Designing a minibinder for an exosome protein from Ignisphaera aggregans

The target is an exosome protein from Ignisphaera aggregans, possibly a single domain of it: MINMRKATLSRIIITTHCHATEDVEKVKQALLNVFPPNLRDSINIEQETLYGYHGNPIIRFKIVLEGDEAVEMLKYLLKMLKETDRNLIINTIDVRYNKKSNEFFMRLSKQEAYMGNIAVYDGDDAIRVSISFSVEKSLEAARNLLENLIKDGVYRSV

The starting minibinder: SEEGGETEEDKRKLRNLYILIKLFEKYQQRRENGEDEDDEEVKRVKRRLLEGMKALFDQLEASGIYDKFPELKRENAAPIEKAQAEVEAMQ

This is the structural model for those sequences.
Amino acid sequence: MINMRKATLSRIIITTHCHATEDVEKVKQALLNVFPPNLRDSINIEQETLYGYHGNPIIRFKIVLEGDEAVEMLKYLLKMLKETDRNLIINTIDVRYNKKSNEFFMRLSKQEAYMGNIAVYDGDDAIRVSISFSVEKSLEAARNLLENLIKDGVYRSV
Amino acid sequence: SEEGGETEEDKRKLRNLYILIKLFEKYQQRRENGEDEDDEEVKRVKRRLLEGMKALFDQLEASGIYDKFPELKRENAAPIEKAQAEVEAMQ
């Protein structure tokens, strides 16, 4: 008998910046493209205008997902990543996991997202994904959760 | 697609291999500076990085990209061989 799984994530926070030289609507579209299509119409995009050193505006977009939507989001991201990117994340998990906060983070390409692709990008100007776990605070638990979600997503198409 | 489609996947794998190699070198630098020497966590990280490097190298070899660019094969193999030797020395 398989036990009903309790929530394994508490939340996912997704953020990105739109710099003064960028097209706001294109950055918004890139951001929306990383979400499962069924969530795109219902997500709340928080917007904050920051000002750089020279007074230039920088728009910060922020979306927070909790509970089942956070799990659905993470499953979608892992499924849509190319296998080599999924493997990269797992092989580099030590530098992407913060044990003190029990958080995992990754960065995605804004350019690839605009084109409809989900791709790991470790540069500064990225779509940032921060995942807060609700399981045991350990690298091993985080790794196992990610691997299980990848297995569920990949094998479902068989 | 022909050349373009295969090239894009190969480029992604090459980028990811480069990331793993550079990260391994960063952990080597920490050891050379006396940091985290004999740390079991550091040893586990290095083994994991090496496994990723070898898997990507094998996939790139199977894709035929190294037949097209044999100098790239040598450039990628050298740091992997060095990393393998380091991991073997750690036991």

Every structure and outcome here is computed, so each effect on binding is a prediction model's best guess and has not been measured.

1. What happens with valine in place of Leu20 and lysine in place of Arg48? The variant underperforms the starting design in silico by a wide margin. In the starting binder, Leu20 on helix 1 rests against the target's Leu88. Arg48 on helix 2 forms a salt bridge with the target's Asp94 and lies against its Asn91 and Arg143, despite sharing the latter's charge. The model cannot place the variant reliably, so its contacts are unknown. Valine has less reach than leucine and lysine lacks arginine's broad, flat tip, and either change could be responsible. The starting design remains the current lead.

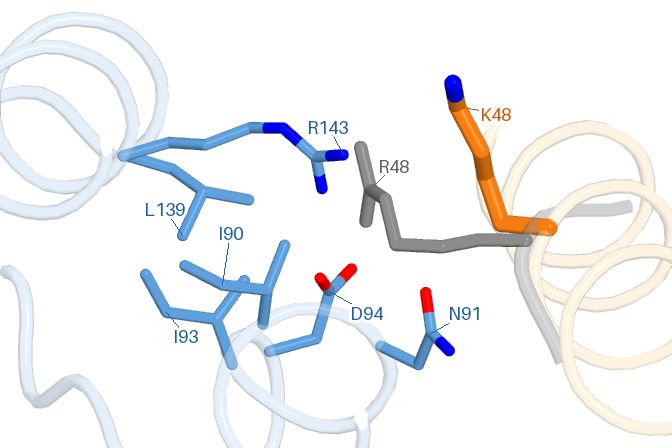
Lysine in place of Arg48, laid onto the earlier pose near the target's Asn91, Asp94 and Arg143, with the old side chain gray, the new one orange and target residues blue. The close-ups each come from a single predicted structure, whose polar contacts are dashed; the text goes by what most predictions agree on, which may be fewer bonds.

2. How does the binder fare with glutamine in place of Arg12 and histidine in place of Arg15? By the model, it is far less likely to bind. Both arginines sit on helix 1 and form salt bridges with the target's Asp85, and Arg12 also leans on the target's Lys82 and Thr84. Glutamine is neutral and histidine mostly so. The variant has no dependable pose, plausibly because Asp85 loses its positive partners, though the two mutations cannot be judged separately.

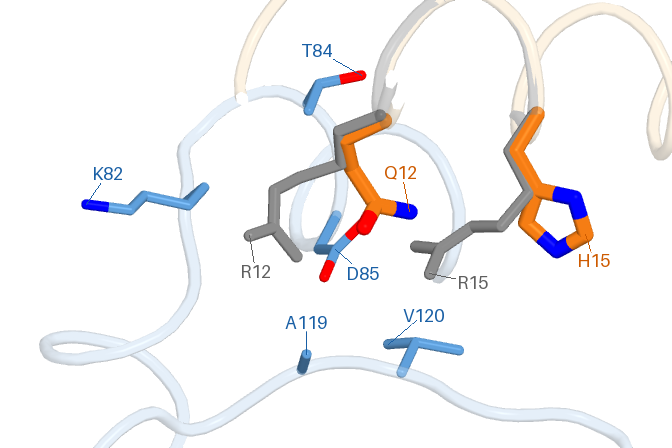
Glutamine in place of Arg12 and histidine in place of Arg15, laid onto the earlier pose near the target's Lys82, Thr84 and Asp85.

3. What does histidine in place of Asn16 do? It underperforms the current lead in silico. Asn16, on helix 1, hydrogen-bonds to the target's Thr84 and Asp85, including the backbone of Thr84, and touches the target's Leu88. With histidine, the binder's placement becomes uncertain. A small amide can donate and accept hydrogen bonds in a tight space, and the bulkier ring probably cannot match that geometry.

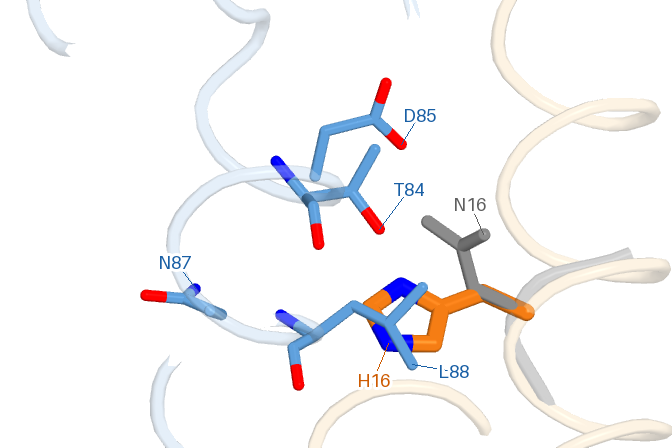
Histidine in place of Asn16, laid onto the earlier pose beside the target's Thr84, Asp85 and Leu88.

4. What comes of tyrosine in place of Arg12 together with isoleucine in place of Arg48? The model rates this variant much less likely to bind and finds no convincing pose for it. Neither new side chain is charged, so neither can keep the old salt bridges, from Arg12 to the target's Asp85 and from Arg48 to its Asp94. That loss is a reasonable explanation, but the share of each mutation is unknown.

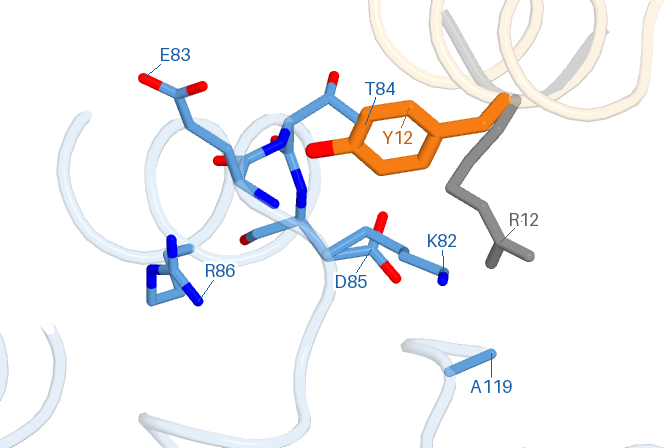
Tyrosine in place of Arg12, laid onto the earlier pose near the target's Lys82, Thr84 and Asp85.

5. How do asparagine in place of Pro79 and valine in place of Ile80 affect the design? Together they outperform the starting design in silico, and this variant becomes the current lead. Both positions lie on helix 3 and have no lasting contact with the target before or after, so contacts do not explain the gain. Removing a proline may let the helix form more regularly, but that is a guess, and the valine could matter too.

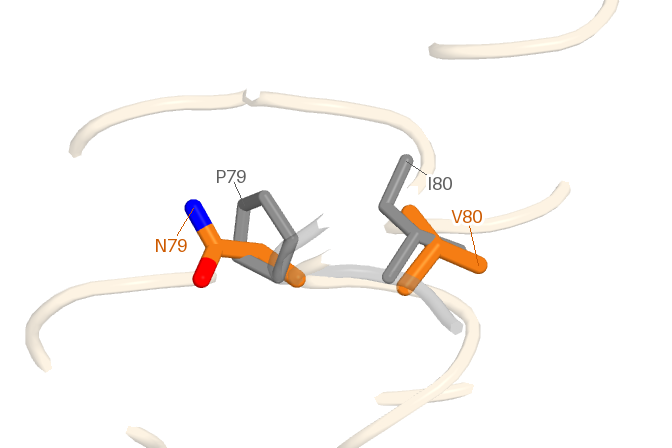
Asparagine in place of Pro79 and valine in place of Ile80, with no target residue near enough to draw.

6. What is the effect of lysine in place of Leu49? The binder is more likely to bind, by the model, and the mutation is carried forward. Leu49, on helix 2, only grazes the target's Asn91 and Thr92. Lysine hydrogen-bonds to the backbone of Asn91 and forms a salt bridge with the target's Asp94, so a long, positive side chain appears to suit this polar patch better than a hydrophobic one. The binder's Arg48 gives up its own bridge to Asp94. Meanwhile its Tyr27 gains a hydrogen bond to Asp94, its Leu20 reaches the target's Asn91, and its Glu41 settles against the target's Leu139.

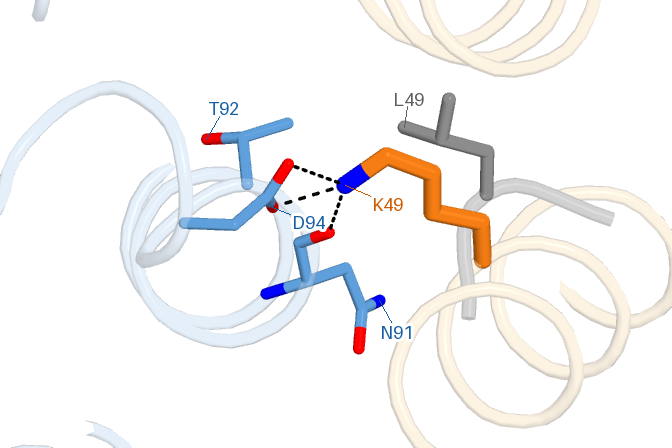
Lysine in place of Leu49, with the target's Asn91, Thr92 and Asp94.

7. What follows from glutamate in place of Gly4 and arginine in place of the binder's Lys82? The pair underperforms heavily in silico, and the current lead stands. Gly4 is in a loop near the start of the chain and Lys82 is on helix 3, and neither holds any steady contact with the target. The model loses confidence in the pose, for reasons the contacts do not reveal.

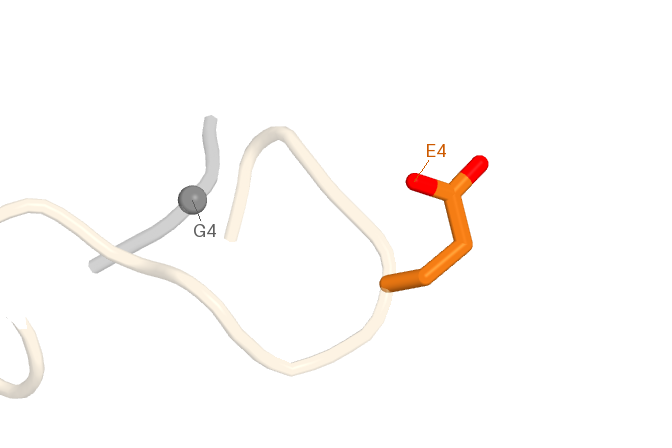
Glutamate in place of Gly4, laid onto the earlier pose, with no target residue within drawing range.

8. Where do valine in place of Asp36 and histidine in place of Phe57 leave the design? They leave it far less likely to bind, by the model, and without a trustworthy pose. Neither Asp36, in a loop, nor Phe57, on helix 2, engages the target in the current lead. Any explanation is therefore indirect: a more polar ring at position 57 or a hydrophobic residue in the loop might unsettle the binder's own fold.

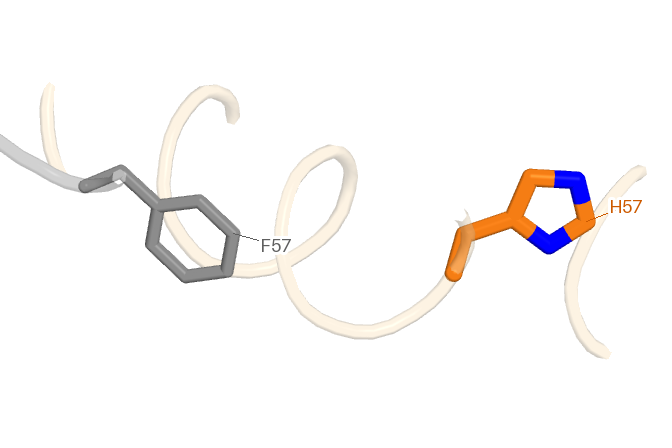
Histidine in place of Phe57, laid onto the earlier pose, with no target residue close by.

9. What does the model make of tyrosine in place of Leu50? This variant greatly underperforms the current lead in silico. Position 50, on helix 2, makes no consistent contact with the target as either residue, yet the binder shifts to a different pose. The larger ring may disturb how the binder's helices fit together, which could move the residues that do meet the target.

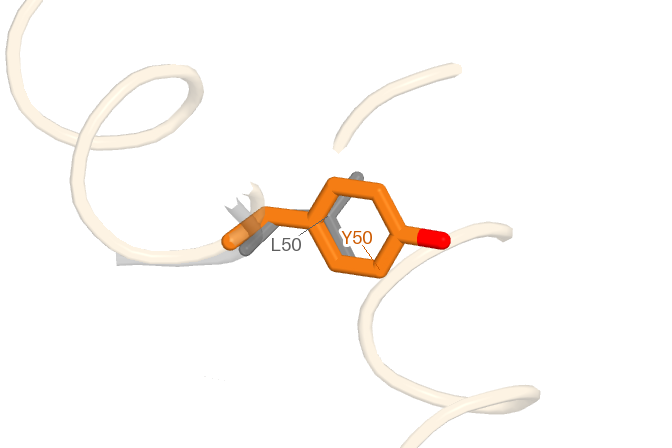
Tyrosine in place of Leu50, with the old binder laid onto the new pose and no target residue near enough to show.

10. How does histidine in place of Phe57 fare alongside serine in place of Ala77? By the model, binding becomes much less likely. Like Phe57, Ala77 on helix 3 has no regular contact with the target, and the variant cannot be positioned with confidence. Histidine at position 57 is shared with trial 8, which casts suspicion on it, but it is never tested alone.

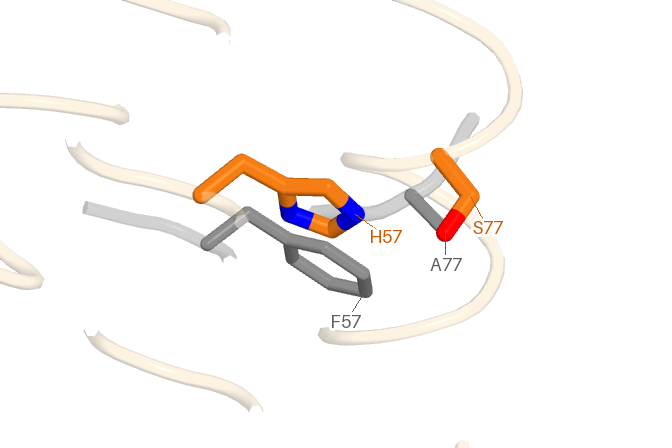
Histidine in place of Phe57 and serine in place of Ala77, laid onto the earlier pose, with no target residue in range.

11. What about isoleucine in place of Leu20 with lysine in place of Arg48? In silico, the combination underperforms badly. In the current lead, Leu20 lies against the target's Leu88 and Asn91. Arg48 now forms a salt bridge with the target's Glu140 and runs alongside its Ile90, Asn91 and Arg143. The variant's pose is too uncertain to read. As in trial 1, charge and hydrophobic character are preserved, which suggests that shape matters at one or both positions. Isoleucine, like valine, branches close to the backbone and suits a helix less well than leucine.

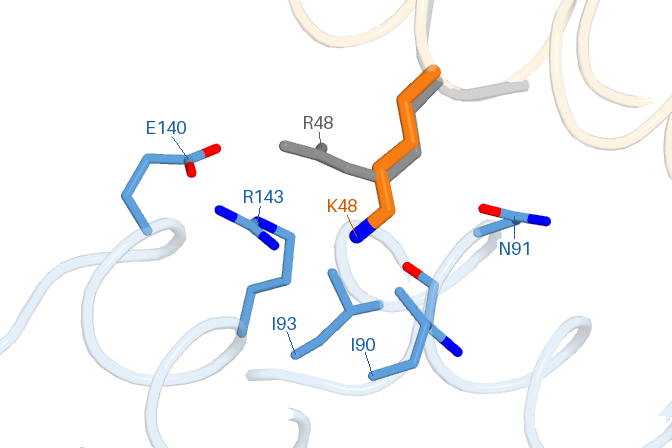
Lysine in place of Arg48, laid onto the earlier pose near the target's Ile90, Asn91, Glu140 and Arg143.

12. What results from phenylalanine in place of Leu23 and tyrosine in place of Arg44? The design is far less likely to bind, by the model, which settles on no clear pose. In the current lead, Leu23 on helix 1 nestles against the target's Thr92 and Val95, while Arg44 on helix 2 forms a salt bridge with the target's Glu140. Phenylalanine may be too bulky for its spot, and tyrosine cannot form that bridge, but this trial does not separate the two effects.

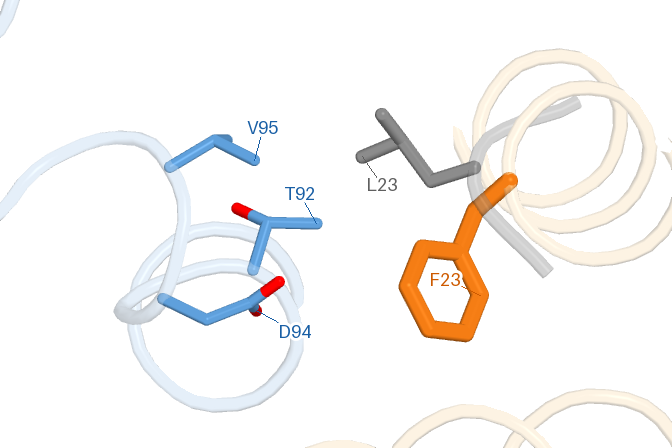
Phenylalanine in place of Leu23, laid onto the earlier pose beside the target's Thr92, Asp94 and Val95.

13. How does the design respond to histidine in place of Tyr27 and asparagine in place of Arg44? It outperforms the current lead in silico, and both mutations are kept. Tyr27, on helix 1, hydrogen-bonds to the target's Asp94, which histidine only brushes. Asparagine likewise trades the Arg44 salt bridge for a faint touch on the target's Glu140. The binder's Lys49 gains contact with the target's Thr92 but loses its hydrogen bond to the Asn91 backbone. Leu20 draws away from Asn91, and Arg12 lies less closely against the target's Asp85. With so much lost, the contacts do not account for the gain. The Arg44 bridge does look dispensable here, which makes phenylalanine a likelier cause of the result in trial 12.

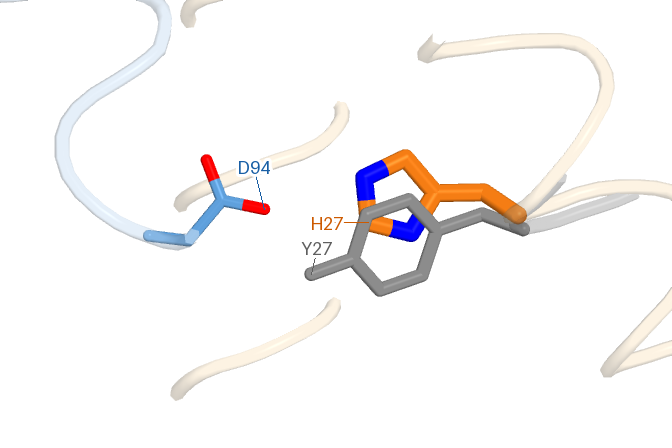
Histidine in place of Tyr27, with the target's Asp94.

14. What does aspartate in place of Arg48 bring? The model judges it much less likely to bind than the current lead. Arg48 forms a salt bridge with the target's Glu140 while lying against the like-charged Arg143. Aspartate forms a salt bridge with Arg143 instead, but the Glu140 bridge goes, and the binder's Lys49 loses touch with the target's Thr92. Arginine's reach and broad surface seem to be worth more than relieving the apparent repulsion, a reading consistent with the lysine and isoleucine variants too.

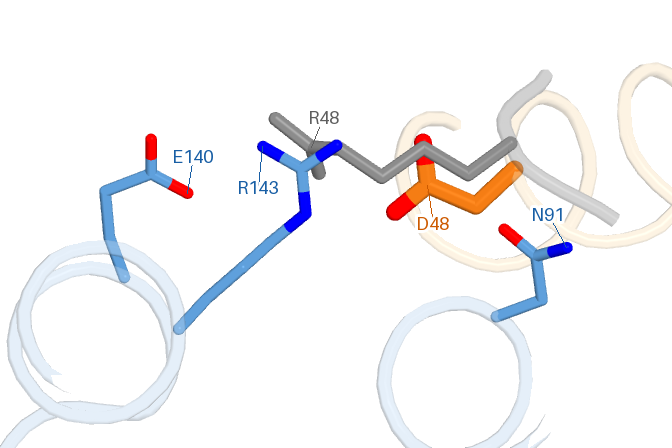
Aspartate in place of Arg48, with the target's Asn91, Glu140 and Arg143.

15. What happens with lysine in place of Leu23? It underperforms sharply in silico and yields no reliable pose. Leucine covers the target's Thr92 and Val95, and lysine would bring a charge to that largely nonpolar spot, even with the target's Asp94 nearby. Taken with the phenylalanine variant, this suggests that the site prefers a hydrophobic side chain of moderate size.

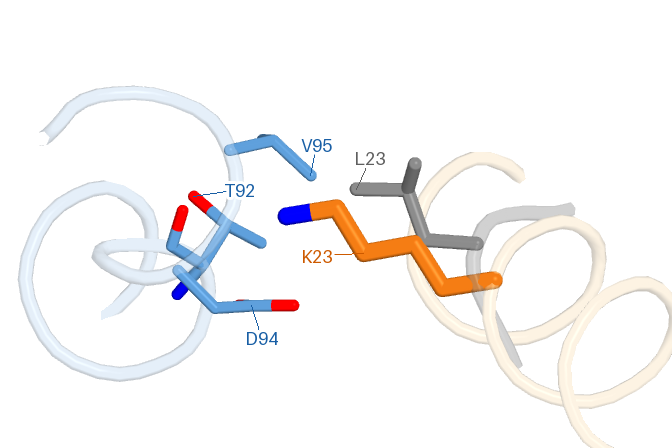
Lysine in place of Leu23, laid onto the earlier pose near the target's Thr92, Asp94 and Val95.

The best design overall comes from trial 13. It carries histidine in place of Tyr27, asparagine in place of Arg44, lysine in place of Leu49, asparagine in place of Pro79 and valine in place of Ile80. By the model, it is far more likely to bind than the starting design, and its interface is predicted with confidence.

Its sequence: SEEGGETEEDKRKLRNLYILIKLFEKHQQRRENGEDEDDEEVKNVKRRKLEGMKALFDQLEASGIYDKFPELKRENAANVEKAQAEVEAMQ

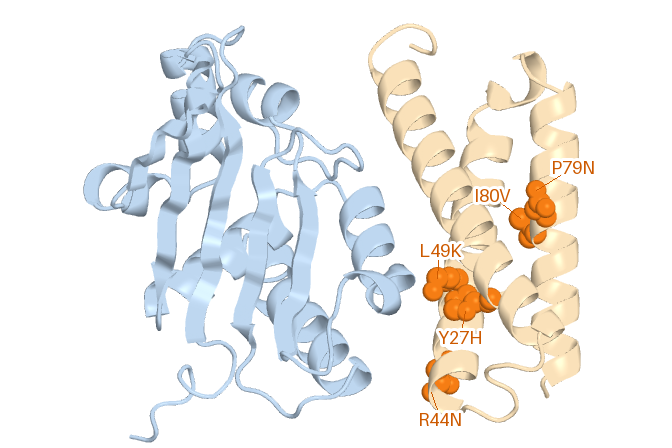
The whole final complex, with the target pale blue, the binder pale orange and the side chains that differ from the start as orange spheres.

The predictions favor a binder that meets this target with two helices. On helix 1, they favor arginines at positions 12 and 15 to pair with the target's Asp85, with Arg15 also hydrogen-bonding to the backbone of the target's Val120. Position 16 suits a small amide for the target's Thr84 and Asp85. Aliphatic side chains cover the nonpolar surface: the binder's Ile19 and Leu20 on the target's Leu88, and its Leu23 on the target's Thr92 and Val95.

On helix 2, they favor arginine at position 48, facing the target's Glu140 and Arg143, and lysine at position 49 for the target's Asp94, the only gain traced to a single mutation. The binder's Glu41 and Val45 add contact with the target's Leu139 and Asp94, respectively, though neither is varied.

The predictions argue against removing the positive charges around the target's Asp85, putting histidine at position 16, charging position 23 or reversing the charge at position 48. Even conservative changes at positions 20 and 48 fare poorly when made together. Binder residues away from the target also need care: tyrosine at position 50 and both variants with histidine at position 57 are predicted to be much less likely to bind.